An exposed strand edge beside a helix poses a double chemical problem: a binder must satisfy backbone hydrogen bonds while fitting side chains against a partly greasy, partly charged surface. The target here, a 3-dehydroquinate dehydratase from Rhodanobacteraceae, presented such a site to an 82-residue minibinder. All structures and binding outcomes were predicted, and none was measured.

Target sequence: MSIVAISGPHLPDQPPLADARICRLWEKAQAAGMDFEWHPCADFAEVANCLASCNTTADLVVLDVDAAELPDTCAAPVRNALAALRAPYIEVHDRTGASDVSTLVPGHPSMVSVVIPGDPAAGYAMALSIGLRYLADTTRLAA

Starting binder: MKKPRLFDDGRGFVIEIDKDPDTGRTIIELYDPSGKLLIQLNINGFDRRAREDALAALADFVRPDDDNESFFYDFVKKFLKR

The two are predicted to dock like this:
């Protein structure tokens, strides 16, 4: 089973996650027997493409995108990719003013939206913990 | 306009929990002793599995390296059973 994390473009003053923090996320997923993919996207067109490519391959998506930052030209591609996504997804934000992308697709709401102000690494770690519990329960019931 | 359920762990950390009866969405917020919001979870409230998994993750988040926080974890789990 696989978890795909999609990190959308952020404001210029927000540093990307350090490689060590990403590695800890990966190690946590591997310890639970799950594949983990990290996709840093430079723009929202890349976000839409990553979501579309995850449709049949991801069992869970962690999505770090502020819907308020979506340009008009990217809103429909992101909405369409999210509407077609079969996996459940968890949203992560590093501020309370961020907007959930699930508001674009009310028919496929996120499982959980996690806001940890000023600490994106903790946000991803929380989202991963929720996702791993969810996938572990699904695997146990299926077995 | 539901009143939140409050929990204080004696260190001044506060959990506020509310449920929107129209959407079933569960909103959980953790505050530090100064009243600063540390974490907000917005949970699809009609998914009991998602709610249980989110609350268990939150309990682990607020229980650092010390098992003295088991009361906090037990409180969160009791809320799930309601």
């Amino acid at each position: 089973m696989s978890i795909v994390a999609i990190s959308g473009p952020h404001l210029p003053d927000q540093p990307p996650l350090a490689d060590a923090r990403i590695c800890r996320l990966w190690e946590k997923a591997q310890a639970a027997g799950m594949d983990f993919e990290w996709h840093p996207c430079a723009d929202f067109a890349e976000v839409a493409n990553c979501l579309a490519s995850c449709n049949t391959t991801a069992d869970l998506v962690v999505l770090d995108v502020d819907a308020a930052e979506l340009p008009d030209t990217c809103a429909a591609p992101v909405r369409n990719a999210l509407a077609a996504l079969r996996a459940p997804y968890i949203e992560v934000h590093d501020r309370t003013g961020a907007s959930d992308v699930s508001t674009l697709v009310p028919g496929h709401p996120s499982m959980v939206s996690v806001v940890i102000p000023g600490d994106p690494a903790a946000g991803y770690a929380m989202a991963l913990s929720i996702g791993l519990r969810y996938l572990a329960d699904t695997t146990r019931l299926a077995a | 306009m539901k009143k939140p359920r409050l929990f204080d762990d004696g260190r001044g950390f506060v959990i506020e929990i509310d449920k929107d009866p129209d959407t079933g969405r569960t909103i959980i917020e953790l505050y530090d002793p100064s009243g600063k919001l540390l974490i907000q979870l917005n949970i699809n409230g009609f998914d009991r599995r998602a709610r249980e998994d989110a609350l268990a993750a939150l309990a682990d988040f607020v229980r650092p390296d010390d098992d003295n926080e088991s009361f906090f974890y037990d409180f969160v789990k009791k809320f799930l059973k309601r």

The binder's fourth strand paired with target Met111, Ser113 and Val115, while its helix lay against the target helix bearing Met126, Ile130, Arg133 and Tyr134. Below, residues numbered above 82 are the target's, and the rest are the binder's. Each variant was built on and compared with the template, the best design so far.

With Glu52 to Arg and Asp53 to Glu, the binder was predicted to bind more tightly. Neither residue at helix position 52 made steady contact, and Glu53 still lay against Arg133, near the like charge of Asp137. Elsewhere, Arg25 gained hydrogen bonds to Ser110, but the mutated residues' own contacts did not explain the gain. This variant became the template.

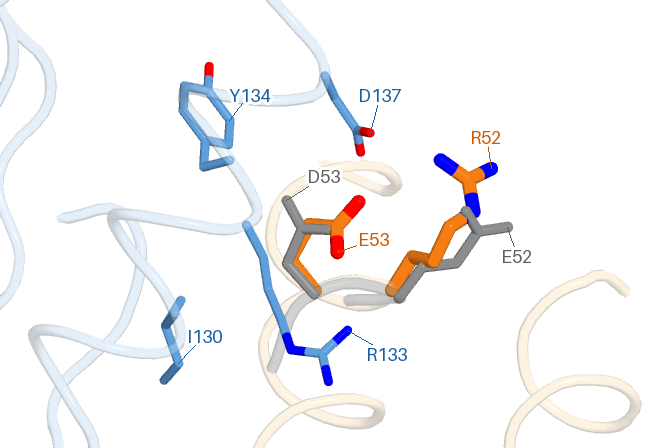
Asp53 to Glu and Glu52 to Arg near target Arg133 and Asp137, with old side chains gray, new ones orange and target residues blue. These views use one predicted model apiece and draw its polar contacts as dashes; some don't hold up in repeat predictions, and the text doesn't count them.

When the binder took on Asn42 to Phe and Ala50 to Leu, its predicted engagement was preserved. Phe42 added contact with Ser113 and Val115, and Leu50 reached Tyr134, but Arg25 traded Ser110 for Asp100. The extra hydrophobic contact brought no net benefit, and the template stayed.

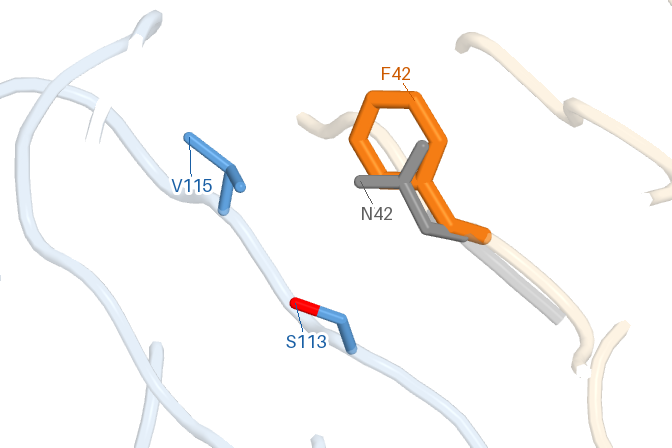
Asn42 to Phe beside target Ser113 and Val115.

Gln40 to Arg with Asn42 to Ser improved the computed affinity. Both strand positions kept their backbone hydrogen bonds, to Val115 and Ser113 respectively, so the contacts offered no explanation. Both mutations were carried forward.

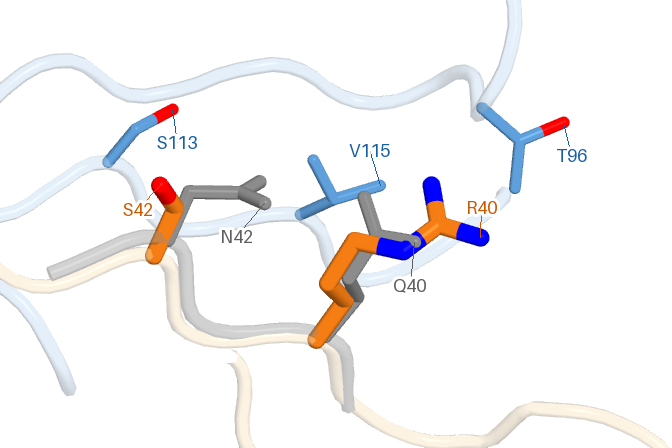
Gln40 to Arg and Asn42 to Ser opposite target Thr96, Ser113 and Val115.

For Ile39 to Leu, Leu41 to Glu and Glu53 to Trp, modelled binding decreased. Leu39 kept the same partners and Trp53 reached Met111, but Arg49 lost its hold on Tyr134. Glu41 left Val114 for Met126, and a carboxylate in such nonpolar surroundings was probably costly.

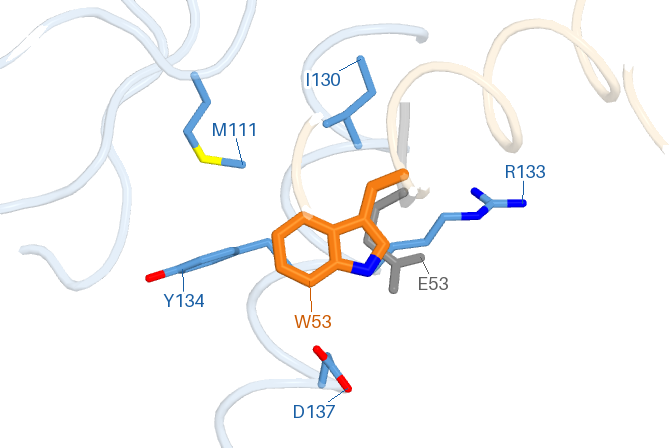
Glu53 to Trp among target Met111, Arg133, Tyr134 and Asp137.

Once Arg40 to Lys and Ala54 to Met were in place, the binder was expected to bind more loosely. Lys40 stayed paired with Val115, and on the helix Met54 reached beyond Ile130 to Val112. However, Asn44 lost its backbone bond to Met111, and this shorter strand pairing may have outweighed the new contact.

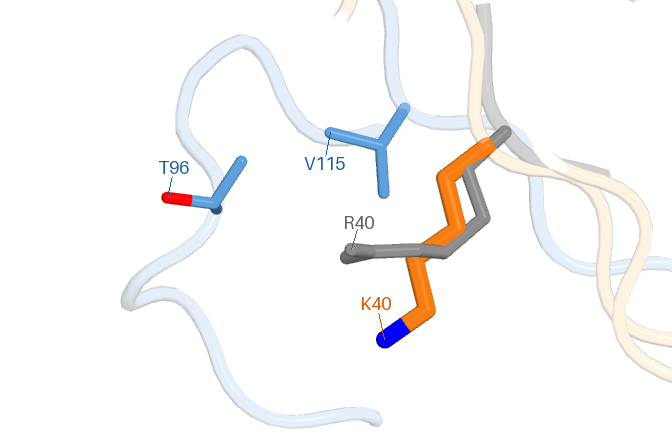
Arg40 to Lys near target Thr96 and Val115.

Mutating Ile39 to Val and Ala54 to Val made predicted binding worse. Val39 still touched Ile116 and Met126. Val54 gained Val112 just as Ile43 lost it, so the new contact may merely have displaced an old one.

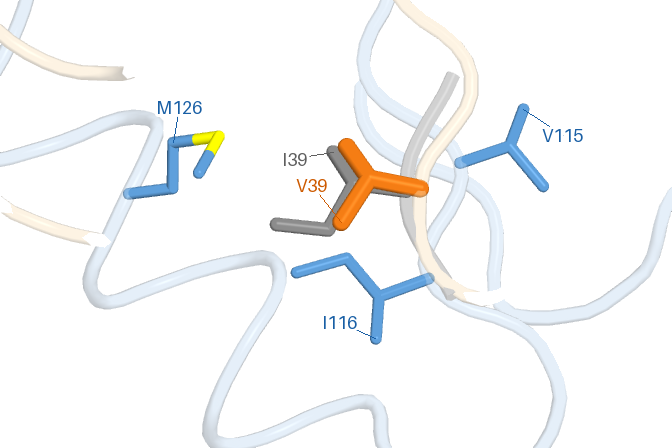
Ile39 to Val beside target Ile116 and Met126.

With Arg40 to Leu and Ala57 to Lys, the modelled binder appeared to bind less tightly. Leu40 added side-chain contact with Val115, but Lys57 found no stable partner where alanine had rested on Ile130. A long cation may have been unwelcome so near Arg133.

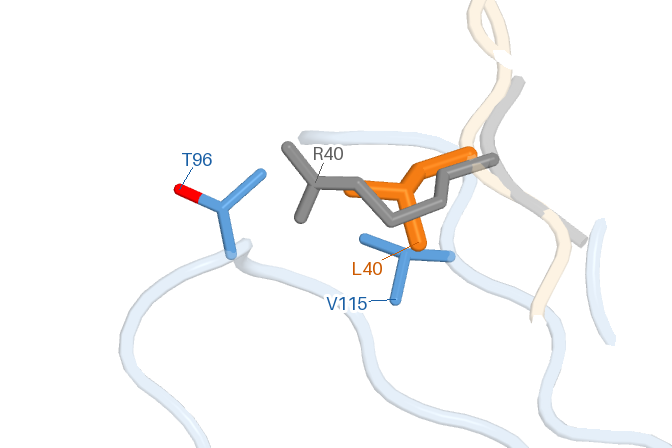
Arg40 to Leu near target Thr96 and Val115.

When the binder took on Glu53 to Val, Ala54 to Glu and Ala56 to Phe, its predicted engagement was impaired. Val53 only grazed the target, Glu54 exchanged Ile130 for Val112, and Phe56 met Arg133 through its backbone. Asn44 again parted from Met111, and a charge possibly fitted poorly beside Val112.

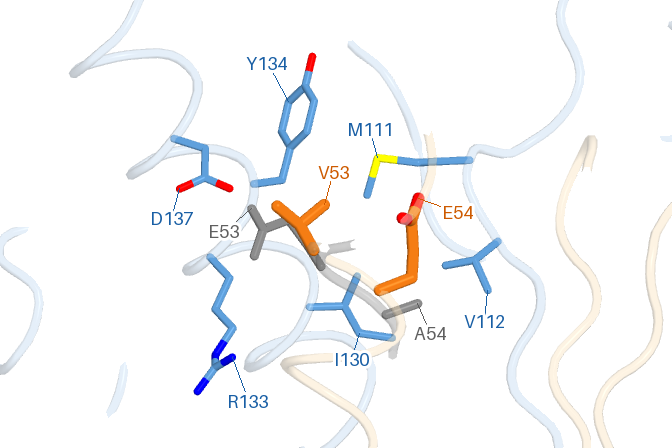
Glu53 to Val and Ala54 to Glu near target Val112, Ile130 and Arg133.

Leu41 to Tyr with Arg49 to Phe greatly worsened the computed affinity. Tyr41 touched more of the hydrophobic patch around Val114, but may have buried its hydroxyl there. Phe49 stayed against Tyr134 and Asp137 without arginine's hydrogen bonds or salt bridge. Either mutation could have been responsible.

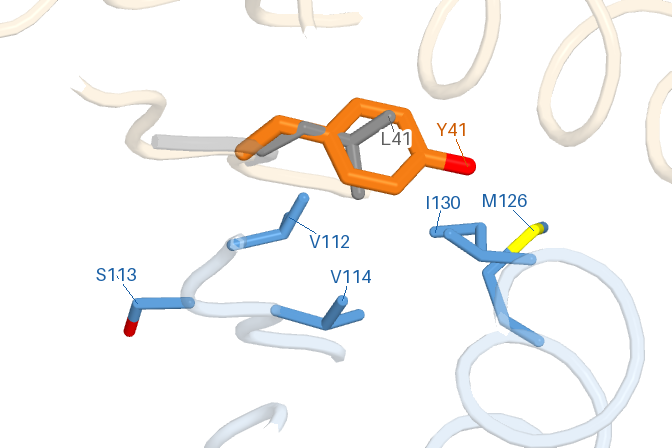
Leu41 to Tyr among target Val112, Val114, Met126 and Ile130.

For Leu55 to Val and Phe61 to Tyr, modelled binding was essentially unchanged. Position 55 had no lasting target contact, and either ring at 61 lay on Met126. The template was retained.

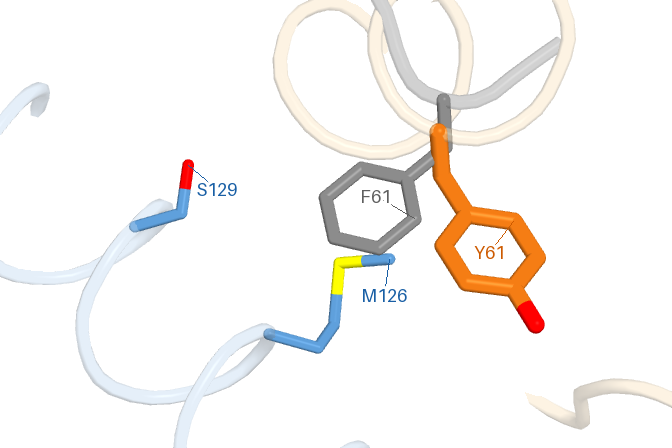
Phe61 to Tyr beside target Met126 and Ser129.

Once Arg25 to Phe and Ala56 to Tyr were in place, the binder was expected to hold the target more loosely. On the third strand, Phe25 could not replace arginine's hydrogen bonds to Ser110, a plausible cost. Tyr56 found no partner beyond Arg133, which alanine already touched.

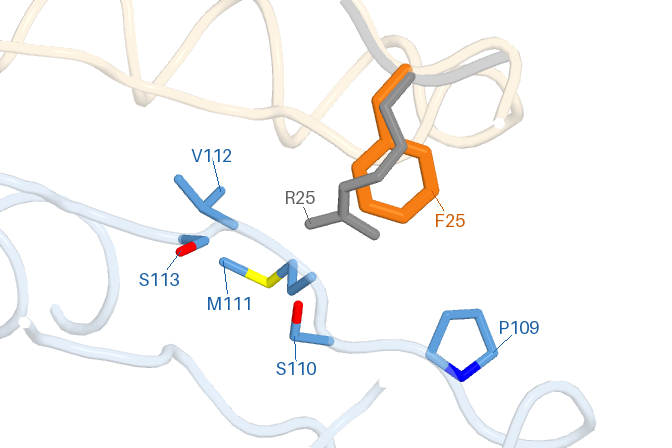
Arg25 to Phe near target Pro109 and Ser110.

Mutating Ala50 to Leu, Ala54 to Phe and Phe61 to Ala made predicted binding worse. Leu50 came away from Met111, and although Phe54 reached Val112, Asn44 lost its pairing with Met111. Ala61 still touched Met126, but a methyl group probably covered much less of it than a ring had.

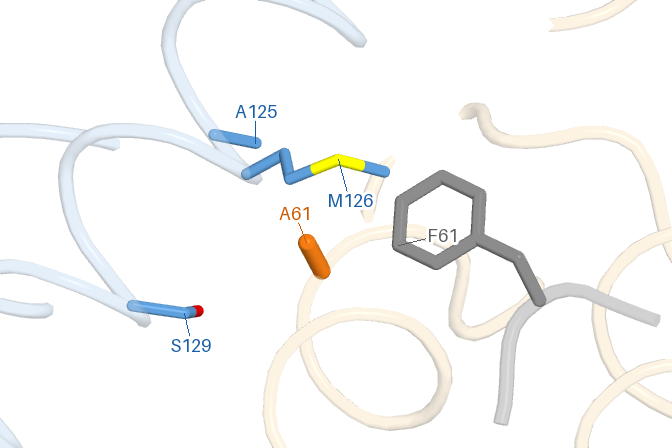
Phe61 to Ala near target Ala125, Met126 and Ser129, with the old binder laid onto the new pose.

With Ala57 to Asp and Asp60 to Tyr, the binder was predicted to bind less tightly. Asp57 gained a hydrogen bond to Ser129 and a salt bridge to Arg133, but position 60 gave up its own bridge and Phe61 left Met126. Moving the charge next to Ile130 may have carried a desolvation penalty.

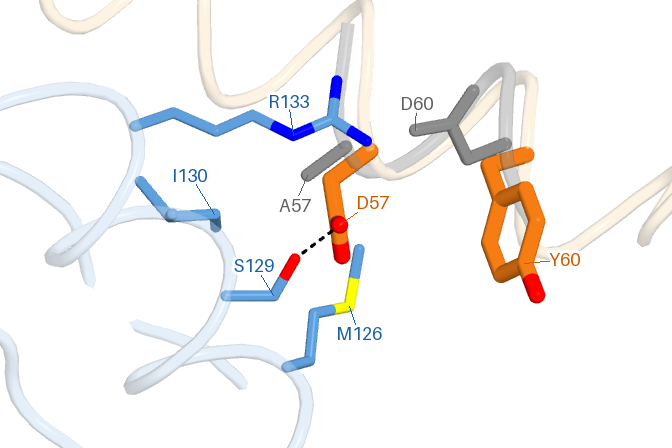
Ala57 to Asp and Asp60 to Tyr facing target Met126, Ser129, Ile130 and Arg133.

When the binder took on Arg40 to Tyr and Leu41 to Lys, its predicted engagement was severely impaired. In the template these positions paired with Val115 and rested on Val114, but the variant could not be placed reliably on the target, so its contacts were unknown. A charge aimed at the hydrophobic patch from position 41 was a likely cause.

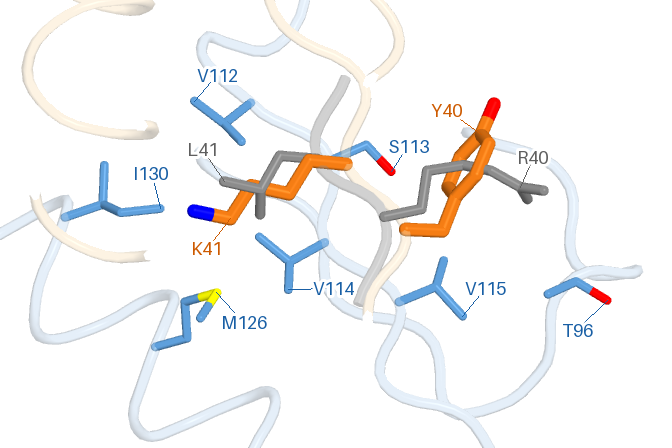
Leu41 to Lys and Arg40 to Tyr, shown with target Val112, Val114, Val115 and Met126.

Asn44 to Gln, Glu53 to Arg and Ala54 to Tyr together maintained the computed affinity. Gln44 kept the backbone bond to Met111 and added Pro109, Tyr54 reached Val112, and Arg53 turned a like-charge encounter with Asp137 into a salt bridge. Arg49 lost its own bridge to Asp137 and its hold on Tyr134, so gains and losses may have cancelled. The template stayed.

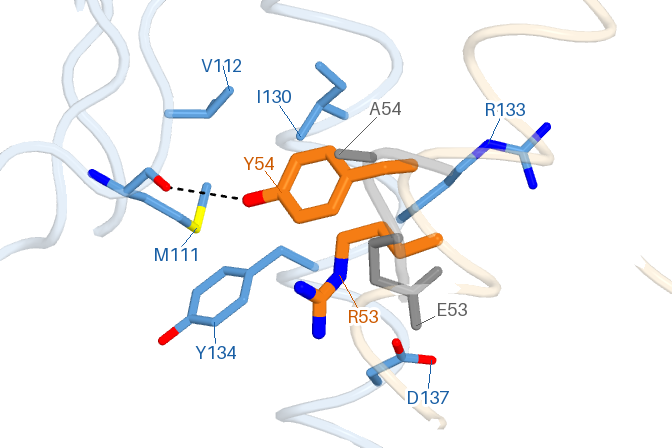
Glu53 to Arg and Ala54 to Tyr among target Val112, Ile130, Tyr134 and Asp137.

For Glu53 to Ala, Ala57 to Ser and Phe61 to Tyr, modelled binding increased. Ala53 removed the negative charge near Asp137 and settled against Ile130 as well as Arg133 and Tyr134. Ser57 stayed on Ile130 while hydrogen bonding to its backbone, to Ser129 and to Arg133, and Tyr61 added Ile116. Since Tyr61 had brought no gain alongside Val55, the two small residues seemed the likelier contributors. All three mutations entered the template.

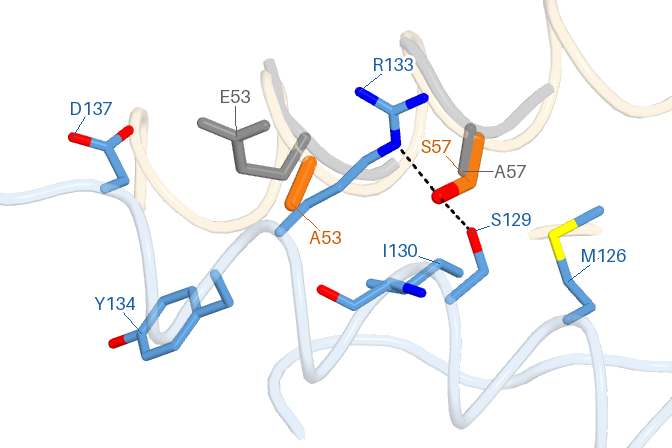
Ala57 to Ser and Glu53 to Ala against target Ser129, Ile130, Arg133 and Asp137.

Once Ile39 to Val and Asn44 to Asp were in place, the binder was expected to bind more loosely. Both strand positions kept their partners, so their own contacts left the decline unexplained. Nearby, Arg40 lost two contacts it had gained in the new template, a hydrogen bond to the Thr96 backbone and side-chain contact with Val115.

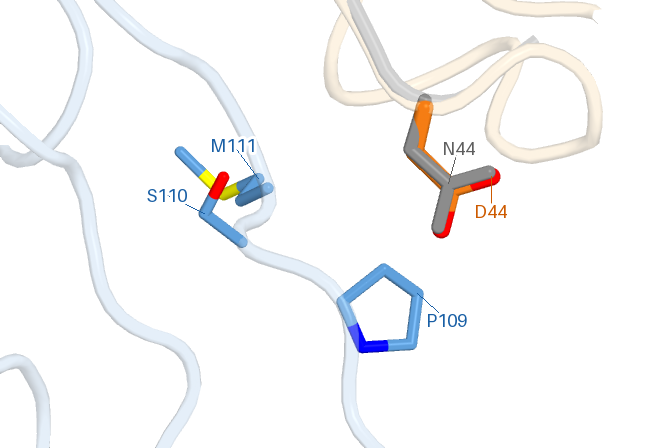
Asn44 to Asp near target Pro109, Ser110 and Met111.

Mutating Leu41 to His, Arg49 to Ile and Ala56 to Glu made predicted binding far worse. Glu56 formed a salt bridge with Arg133, but Ile49 could not supply arginine's hydrogen bonds to the backbones of Tyr134 and Asp137. His41 set a polar ring among Val112, Val114 and Met126. Either of these two changes may have outweighed the new bridge.

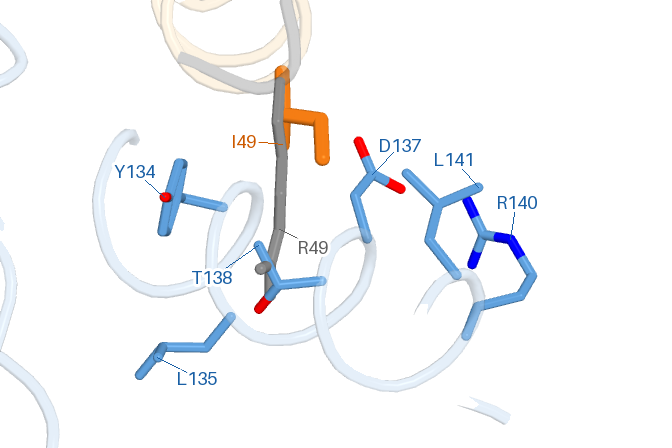
Arg49 to Ile beside target Tyr134, Asp137, Thr138 and Leu141.

With Ile39 to Val and Ala56 to Gly, the modelled binder appeared to bind less tightly. Val39 retained Ile116 and Met126 with one carbon fewer, and Gly56 replaced side-chain contact with a backbone hydrogen bond to Arg133. Arg40 again lost its bond to Thr96, and Ala54 left Ile130, perhaps because glycine loosened the helix.

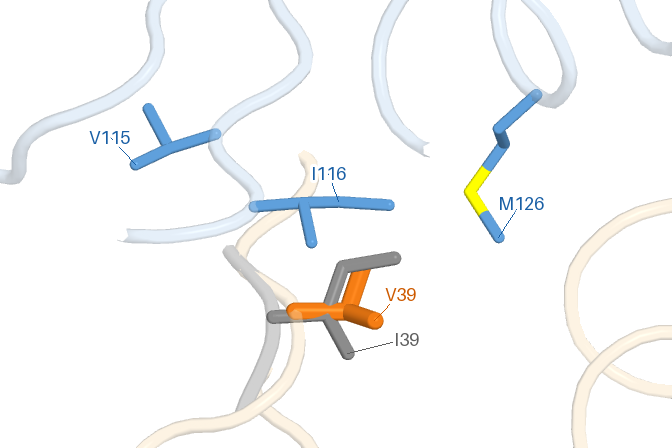
Ile39 to Val next to target Val115, Ile116 and Met126.

The best design overall was the last template, which differed from the start by Gln40 to Arg, Asn42 to Ser, Glu52 to Arg, Asp53 to Ala, Ala57 to Ser and Phe61 to Tyr. It was predicted to bind far better than the starting binder, through a confidently modelled interface.

Final binder: MKKPRLFDDGRGFVIEIDKDPDTGRTIIELYDPSGKLLIRLSINGFDRRARRAALASLADYVRPDDDNESFFYDFVKKFLKR

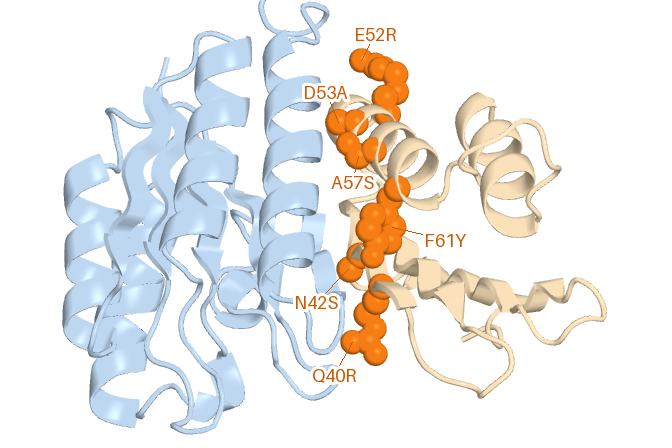
The final complex, with the target pale blue, the binder pale orange and the side chains that differ from the start as orange spheres.

The predictions favored a binder whose backbone at positions 40, 42 and 44 paired with target Val115, Ser113 and Met111, with Ile39 and Leu41 covering Ile116, Met126 and Val114. Along the helix they favored alanine at 53, a small hydrogen-bonding serine at 57 and an aromatic ring at 61. Charged side chains served around this core: Arg25 at Ser110, Arg40 at Thr96, Arg49 and Arg52 around Asp137, and Asp60 at Arg133.

Because mutations always came in groups, the warnings remained inferences. Every variant with a polar or charged residue at 41 lost predicted affinity, usually by a large margin, and so did both that gave Arg49 a hydrophobic replacement. Variants that changed Ile39 or Ala56 always fell behind, and enlarging Ala54 at best broke even. The predictions also argued against a charge at 57 and against any change that cost the strand its pairing with Met111.